Client: How does a binder grip exposed leucines surrounded by charged side chains? That is the problem at this site on small ribosomal subunit protein eS24 from Thermoproteota.

Target: MNIVLLEQKLGKVGYTSNIAEGVTATVVDEKLNKLLGRLEVIILIDHMTTGTPSRATIRDFVARLYDIDPQLVIVKEILSEFGRGRSKAHIHIYESFERLRLLEPKYILRRHGIQV

Starting minibinder: DSERLFRVLKKFQKELDDFRDELYEKGWSEKEFKKRKGKLISKLGKKISDKEVELLKEYFDDLYRDYFEYKNQ

Co-folded model of the target and the binder:
Amino acid sequence: MNIVLLEQKLGKVGYTSNIAEGVTATVVDEKLNKLLGRLEVIILIDHMTTGTPSRATIRDFVARLYDIDPQLVIVKEILSEFGRGRSKAHIHIYESFERLRLLEPKYILRRHGIQV
Amino acid sequence: DSERLFRVLKKFQKELDDFRDELYEKGWSEKEFKKRKGKLISKLGKKISDKEVELLKEYFDDLYRDYFEYKNQ
């Protein structure tokens, strides 16, 4: 089983990028949870000209930014600000798939296409 | 260390799965959730450190928030 060294992935707070037409994403917080084997990330999404981006778009962006397998990325929730074209995404990045499957509830796993 | 906590959680995976399944099936109140959480953490806490117990408490609080999001869909 391959384990990602999450501590080496830190340092992305403040990174801003266009992730789709009319959509910018900024990493606003990182919290490394060593005992649970996951990195907890908050991303602010500005999408004034479009609707809230898909979970898949956010998942792919995070995987690319952190240089990790997208199968290790869970988008927990996307919380939209009414009338502002902004959303906040809460992300968990796991060091291994085994930890991801153990710690995430079935509802979240199914939302990400993971067989339970 | 993280390996010890995960070995314990894997050993008690059935209990963890049953806990989460029953929460979603029955829709526990916050009071019932805290009662059930306390019992499970006490059982697991015999195998892990006080620091690991505090992380489990945070994990379960996040789990209840996930359930709350689910039921409001």
């Amino acid at each position: 089983m391959n384990i990602v060294l999450l501590e080496q992935k830190l340092g992305k707070v403040g990174y801003t990028s266009n992730i789709a037409e009319g959509v910018t994403a900024t990493v606003v917080d990182e919290k490394l949870n060593k005992l649970l084997g996951r990195l907890e990330v908050i991303i602010l999404i500005d999408h004034m000209t479009t609707g809230t981006p898909s979970r898949a778009t956010i998942r792919d962006f995070v995987a690319r930014l952190y240089d990790i397998d997208p199968q290790l990325v869970i988008v927990k929730e996307i919380l939209s600000e009414f009338g502002r074209g902004r959303s906040k995404a809460h992300i968990h990045i796991y060091e291994s798939f085994e930890r991801l499957r153990l710690l995430e509830p079935k509802y979240i796993l199914r939302r990400h296409g993971i067989q339970v | 260390d993280s390996e010890r906590l995960f070995r314990v959680l894997k050993k008690f995976q059935k209990e963890l799965d049953d806990f989460r399944d029953e929460l979603y099936e029955k829709g526990w109140s916050e009071k019932e959730f805290k009662k059930r959480k306390g019992k499970l953490i006490s059982k697991l806490g015999k195998k892990i450190s006080d620091k690991e117990v505090e992380l489990l408490k945070e994990y379960f609080d996040d789990l209840y928030r996930d359930y709350f999001e689910y039921k409001n869909q």

Consultant: It has to cover the greasy surface while accommodating the charges. Initially, binder helices 1 and 3 lie against target L35, L36, L102 and L103, with salt bridges around them. All structures and outcomes here come from computation, not measurement.

Client: What does the first step, D17R in helix 1, do?

Consultant: Predicted binding is stronger, and the mutation is kept. The aspartate has no steady contact, and arginine only grazes target L102. The pose shifts, however: binder S2 gains hydrogen bonds to target R99 and the K34 and L35 backbones, while helix 3 loses some contacts. The benefit may be indirect.

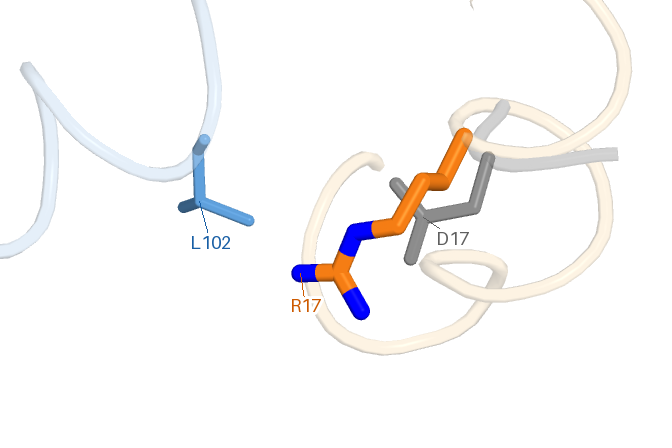
D17R near target L102, with the old side chain gray, the new one orange and target residues blue. In every panel, a dashed line is a polar contact in that particular model; the text counts only contacts that most of the models share.

Client: And D61A in helix 3?

Consultant: It is predicted to be harmless, but is not kept. Neither side chain steadily touches the target.

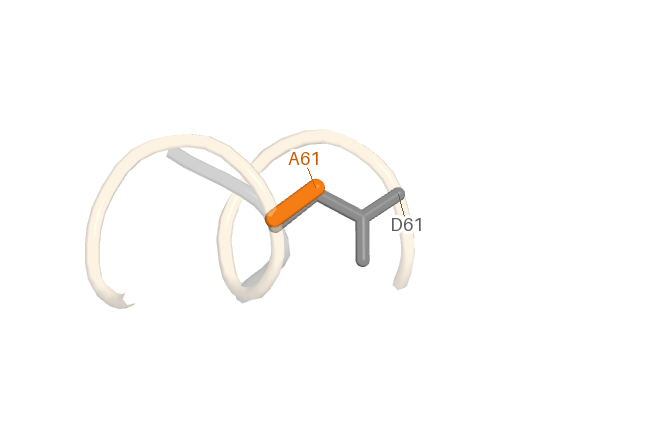
D61A, with no target residue close enough to draw.

Client: What about R20I in helix 1?

Consultant: Predicted binding is about the same, so R20 stays. Isoleucine still rests on target P105 but cannot hydrogen-bond to the L102 backbone. Binder R17 picks up backbone bonds there, which may compensate.

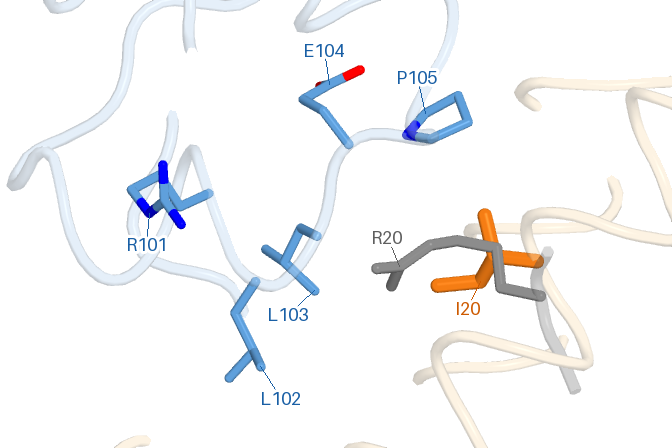
R20I beside target residues R101 to P105.

Client: How does K10Y, in the same helix, fare?

Consultant: Expected binding hardly changes, and K10 remains. A salt bridge to target E98 gives way to a light touch on L102, suggesting that the bridge is dispensable.

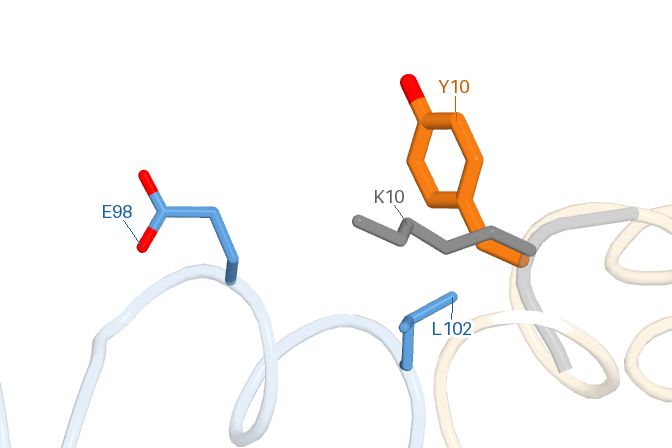
K10Y with target E98 and L102.

Client: And L55M in helix 3?

Consultant: This step is predicted to be neutral and is set aside. Both hydrophobic side chains merely brush target L35.

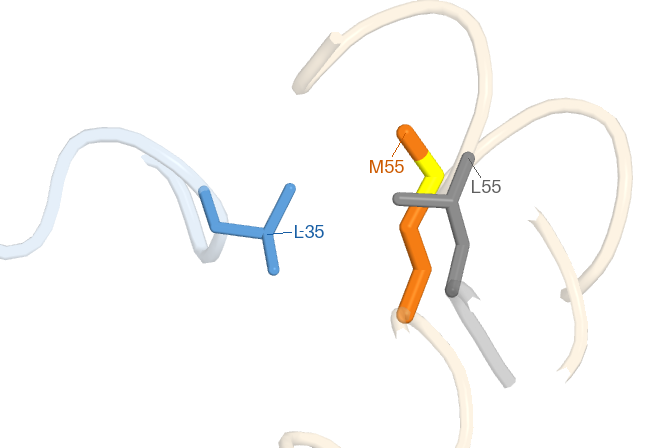
L55M beside target L35.

Client: What happens with F6M in helix 1?

Consultant: Predicted binding holds level, so F6 stays. Methionine keeps the ring's contacts with target L36 and R99 but loses L102 and L103. New contacts elsewhere may offset that.

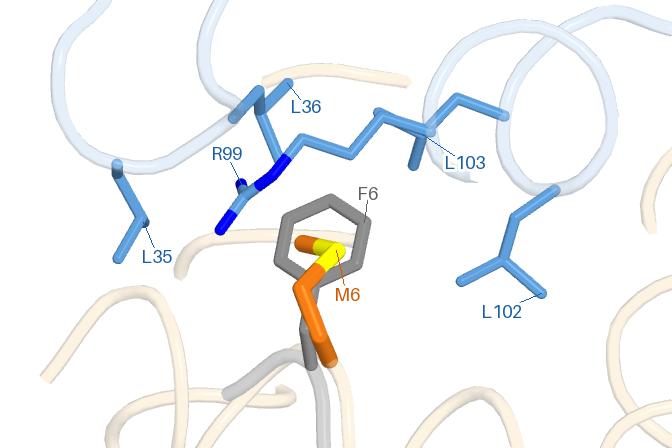
F6M among target L35, L36, R99, L102 and L103.

Client: And returning to position 17 with R17V?

Consultant: It is expected to bind about as well as the best design so far, which retains R17. Valine makes no steady contact, so the earlier gain may owe more to removing aspartate than to adding arginine.

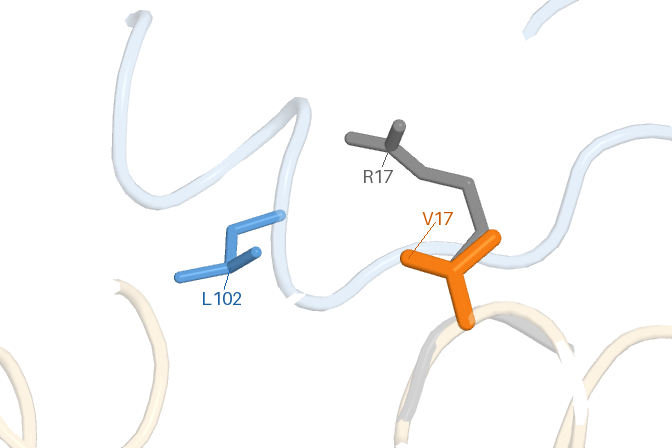
R17V near target L102.

Client: What does D62F do in helix 3?

Consultant: It is predicted to be helpful and is carried forward. The aspartate pairs with target R38 but sits near the like charge of E40. Phenylalanine lies against target N33 and L36, while binder D66 switches its salt bridge from target K76 to R38. Relieved repulsion and better hydrophobic cover are plausible reasons.

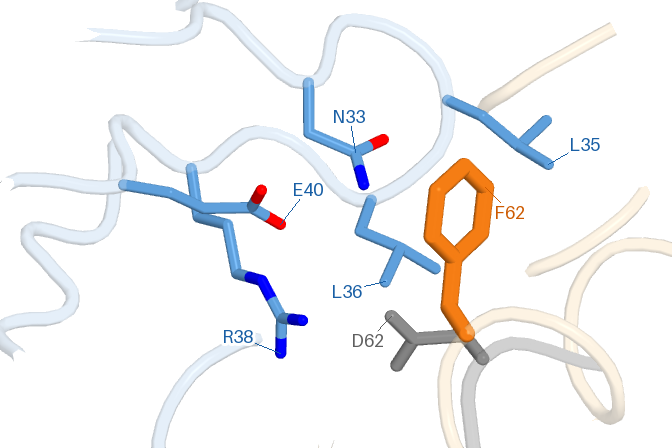
D62F with target N33, L35, L36, R38 and E40.

Client: How about S2L, at the start of helix 1, together with F62V?

Consultant: Predicted binding is far weaker, and both are rejected. Leucine touches target L36 and R99 but loses the serine's hydrogen bonds, while the smaller valine keeps target L36 and loses N33. Binder F6 also leaves target L36 and L103. Either mutation could be responsible.

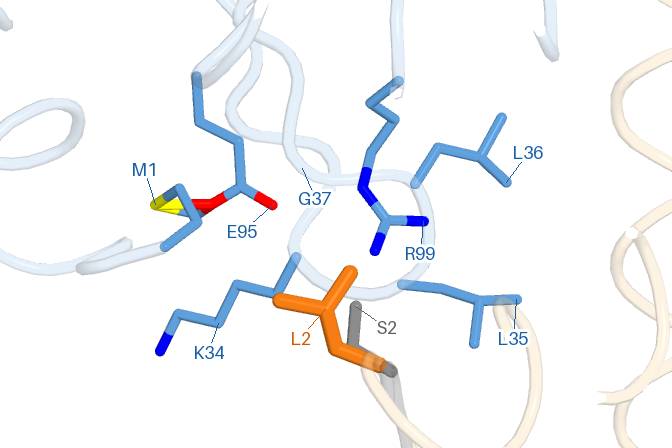
S2L near target K34, L35, L36 and R99.

Client: And E69D with K71L, toward the end of helix 3?

Consultant: This is expected to be a stronger binder and becomes the best design so far. Neither original residue has a steady contact; D69 just grazes target E77, and L71 has no lasting partner. Binder Y70 moves from target K76 to Y107, but the contacts do not clearly explain the gain.

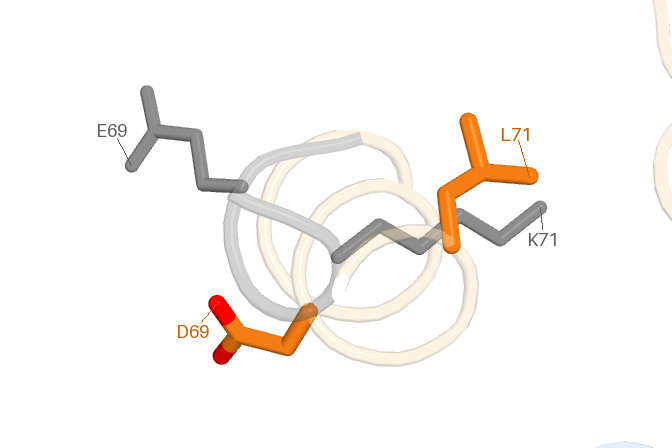
E69D and K71L, with the old binder laid onto the new pose and no target residue close enough to draw.

Client: What of S2V with R65L in helix 3?

Consultant: The pair is predicted to be harmful and is dropped. Valine bonds to target R99 through its backbone but lacks serine's hydroxyl, and the bonds to the target K34 and L35 backbones disappear. Binder L65 forfeits a salt bridge to target E40, and binder F6 again leaves target L36 and L103. The two mutations' effects cannot be separated.

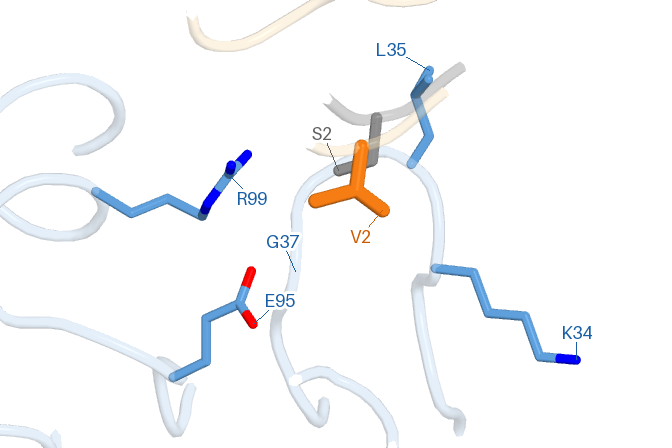
S2V near target K34, L35 and R99.

Client: And Q13F in helix 1?

Consultant: Predicted binding is essentially unchanged, so Q13 stays. Both residues lean on target L102, and the ring finds no additional partner.

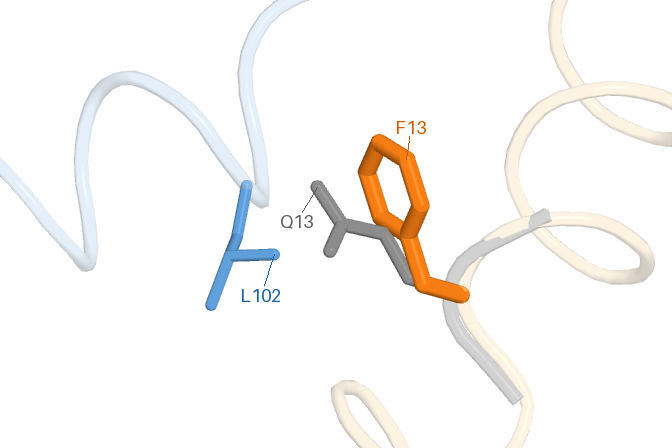
Q13F against target L102.

Client: What happens when F6E accompanies K10N?

Consultant: The step is predicted to be harmless, though it is not adopted. Glutamate gives up the ring's leucine contacts and replaces binder E3 in pairing with target R99. Asparagine keeps target L102 but loses the E98 bridge. So losing F6's contacts may not, by itself, explain the earlier setbacks.

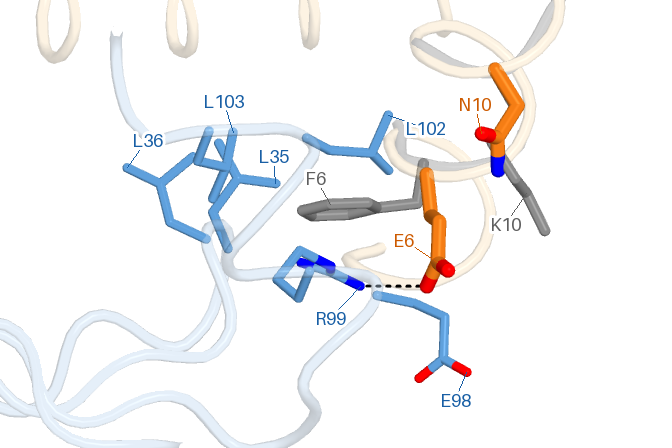
F6E and K10N with target L36, E98, R99, L102 and L103.

Client: And F6M with S42K in helix 2?

Consultant: Expected binding is similar, and neither is kept. Methionine retains target R99 and L103 but loses L36 and L102. Binder position 42 has no steady contact either way.

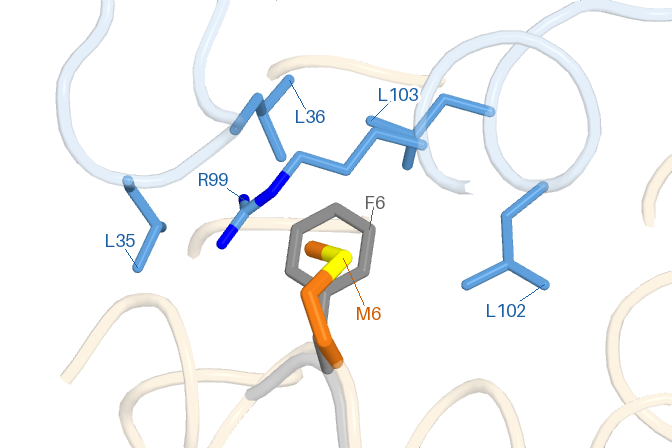
F6M near target L36, R99, L102 and L103.

Client: How does R20K fare?

Consultant: It makes little predicted difference, and R20 remains. Lysine, also a long, positive hydrogen-bond donor, reproduces the bonds to the target L102 and L103 backbones and the contact with P105.

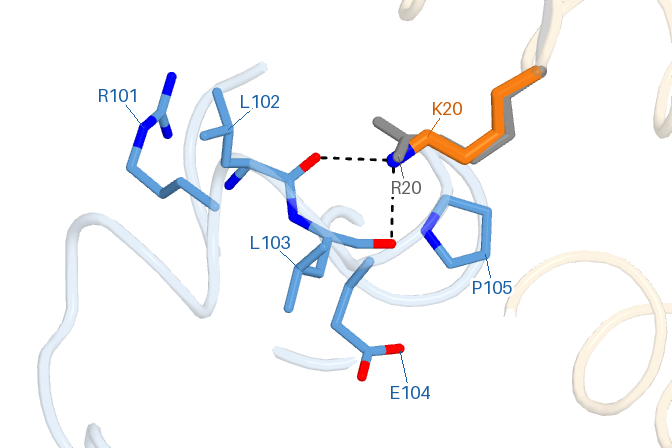
R20K beside target residues R101 to P105.

Client: What about F6M with K10W?

Consultant: Predicted binding stays level, so the pair is left out. Methionine loses target L102, and tryptophan trades the E98 salt bridge for glancing contacts. Binder L9 replaces Q13 against target L102, perhaps keeping it covered.

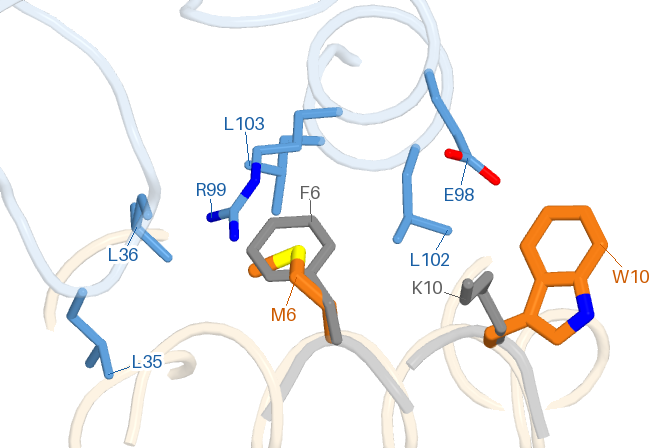
F6M and K10W with target L36, E98, R99, L102 and L103.

Client: And D21W in helix 1 with D66W in helix 3?

Consultant: That is expected to be a much weaker binder, and it is discarded. Binder D21 loses its salt bridge to target K106, and binder D66 its bridge to target R38. W21 finds no steady partner, while W66 lies against target K76, E77 and H90. Lost charge pairing or added bulk could be the cause, at either position.

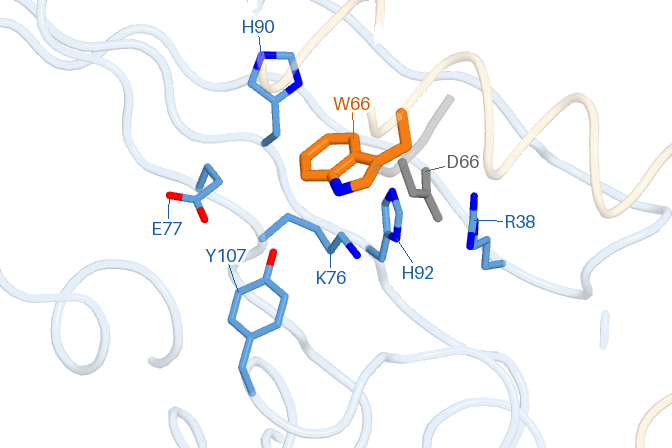
D66W among target R38, K76, E77, H90, H92 and Y107.

Client: Which design is best overall?

Consultant: The one carrying D17R, D62F, E69D and K71L. Its predicted binding is far stronger than the starting design's, and its interface is modelled with confidence.

Final design: DSERLFRVLKKFQKELRDFRDELYEKGWSEKEFKKRKGKLISKLGKKISDKEVELLKEYFDFLYRDYFDYLNQ

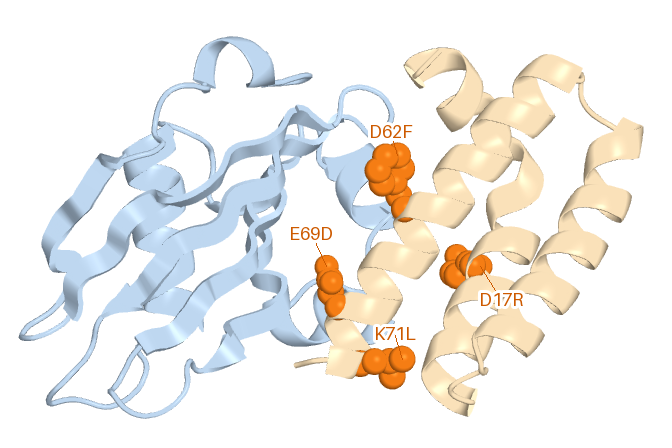
The final complex, with the target pale blue, the binder pale orange and side chains that differ from the start as orange spheres.

Client: So what does this target want from a binder?

Consultant: The predictions favor hydrophobic cover for its leucines, bordered by matched polar groups. On the binder, that means phenylalanine over aspartate at 62, against target N33 and L36, and arginine or valine over aspartate at 17. Binder L5, F6 and Y59 cover leucines, while Y24 and Y70 meet target Y107, though of these only F6 is varied. Positions 6, 10, 13 and 20 tolerate the replacements tried, and D69 with L71 is favored as a pair, for unclear reasons.

The predictions also favor keeping a small hydrogen-bonding serine at binder position 2, acids at 21 and 66 facing target K106 and R38, and arginine at 65 facing target E40. That evidence comes from paired mutations, so no single residue is shown to be essential, but it argues against trading these polar contacts for hydrophobic bulk.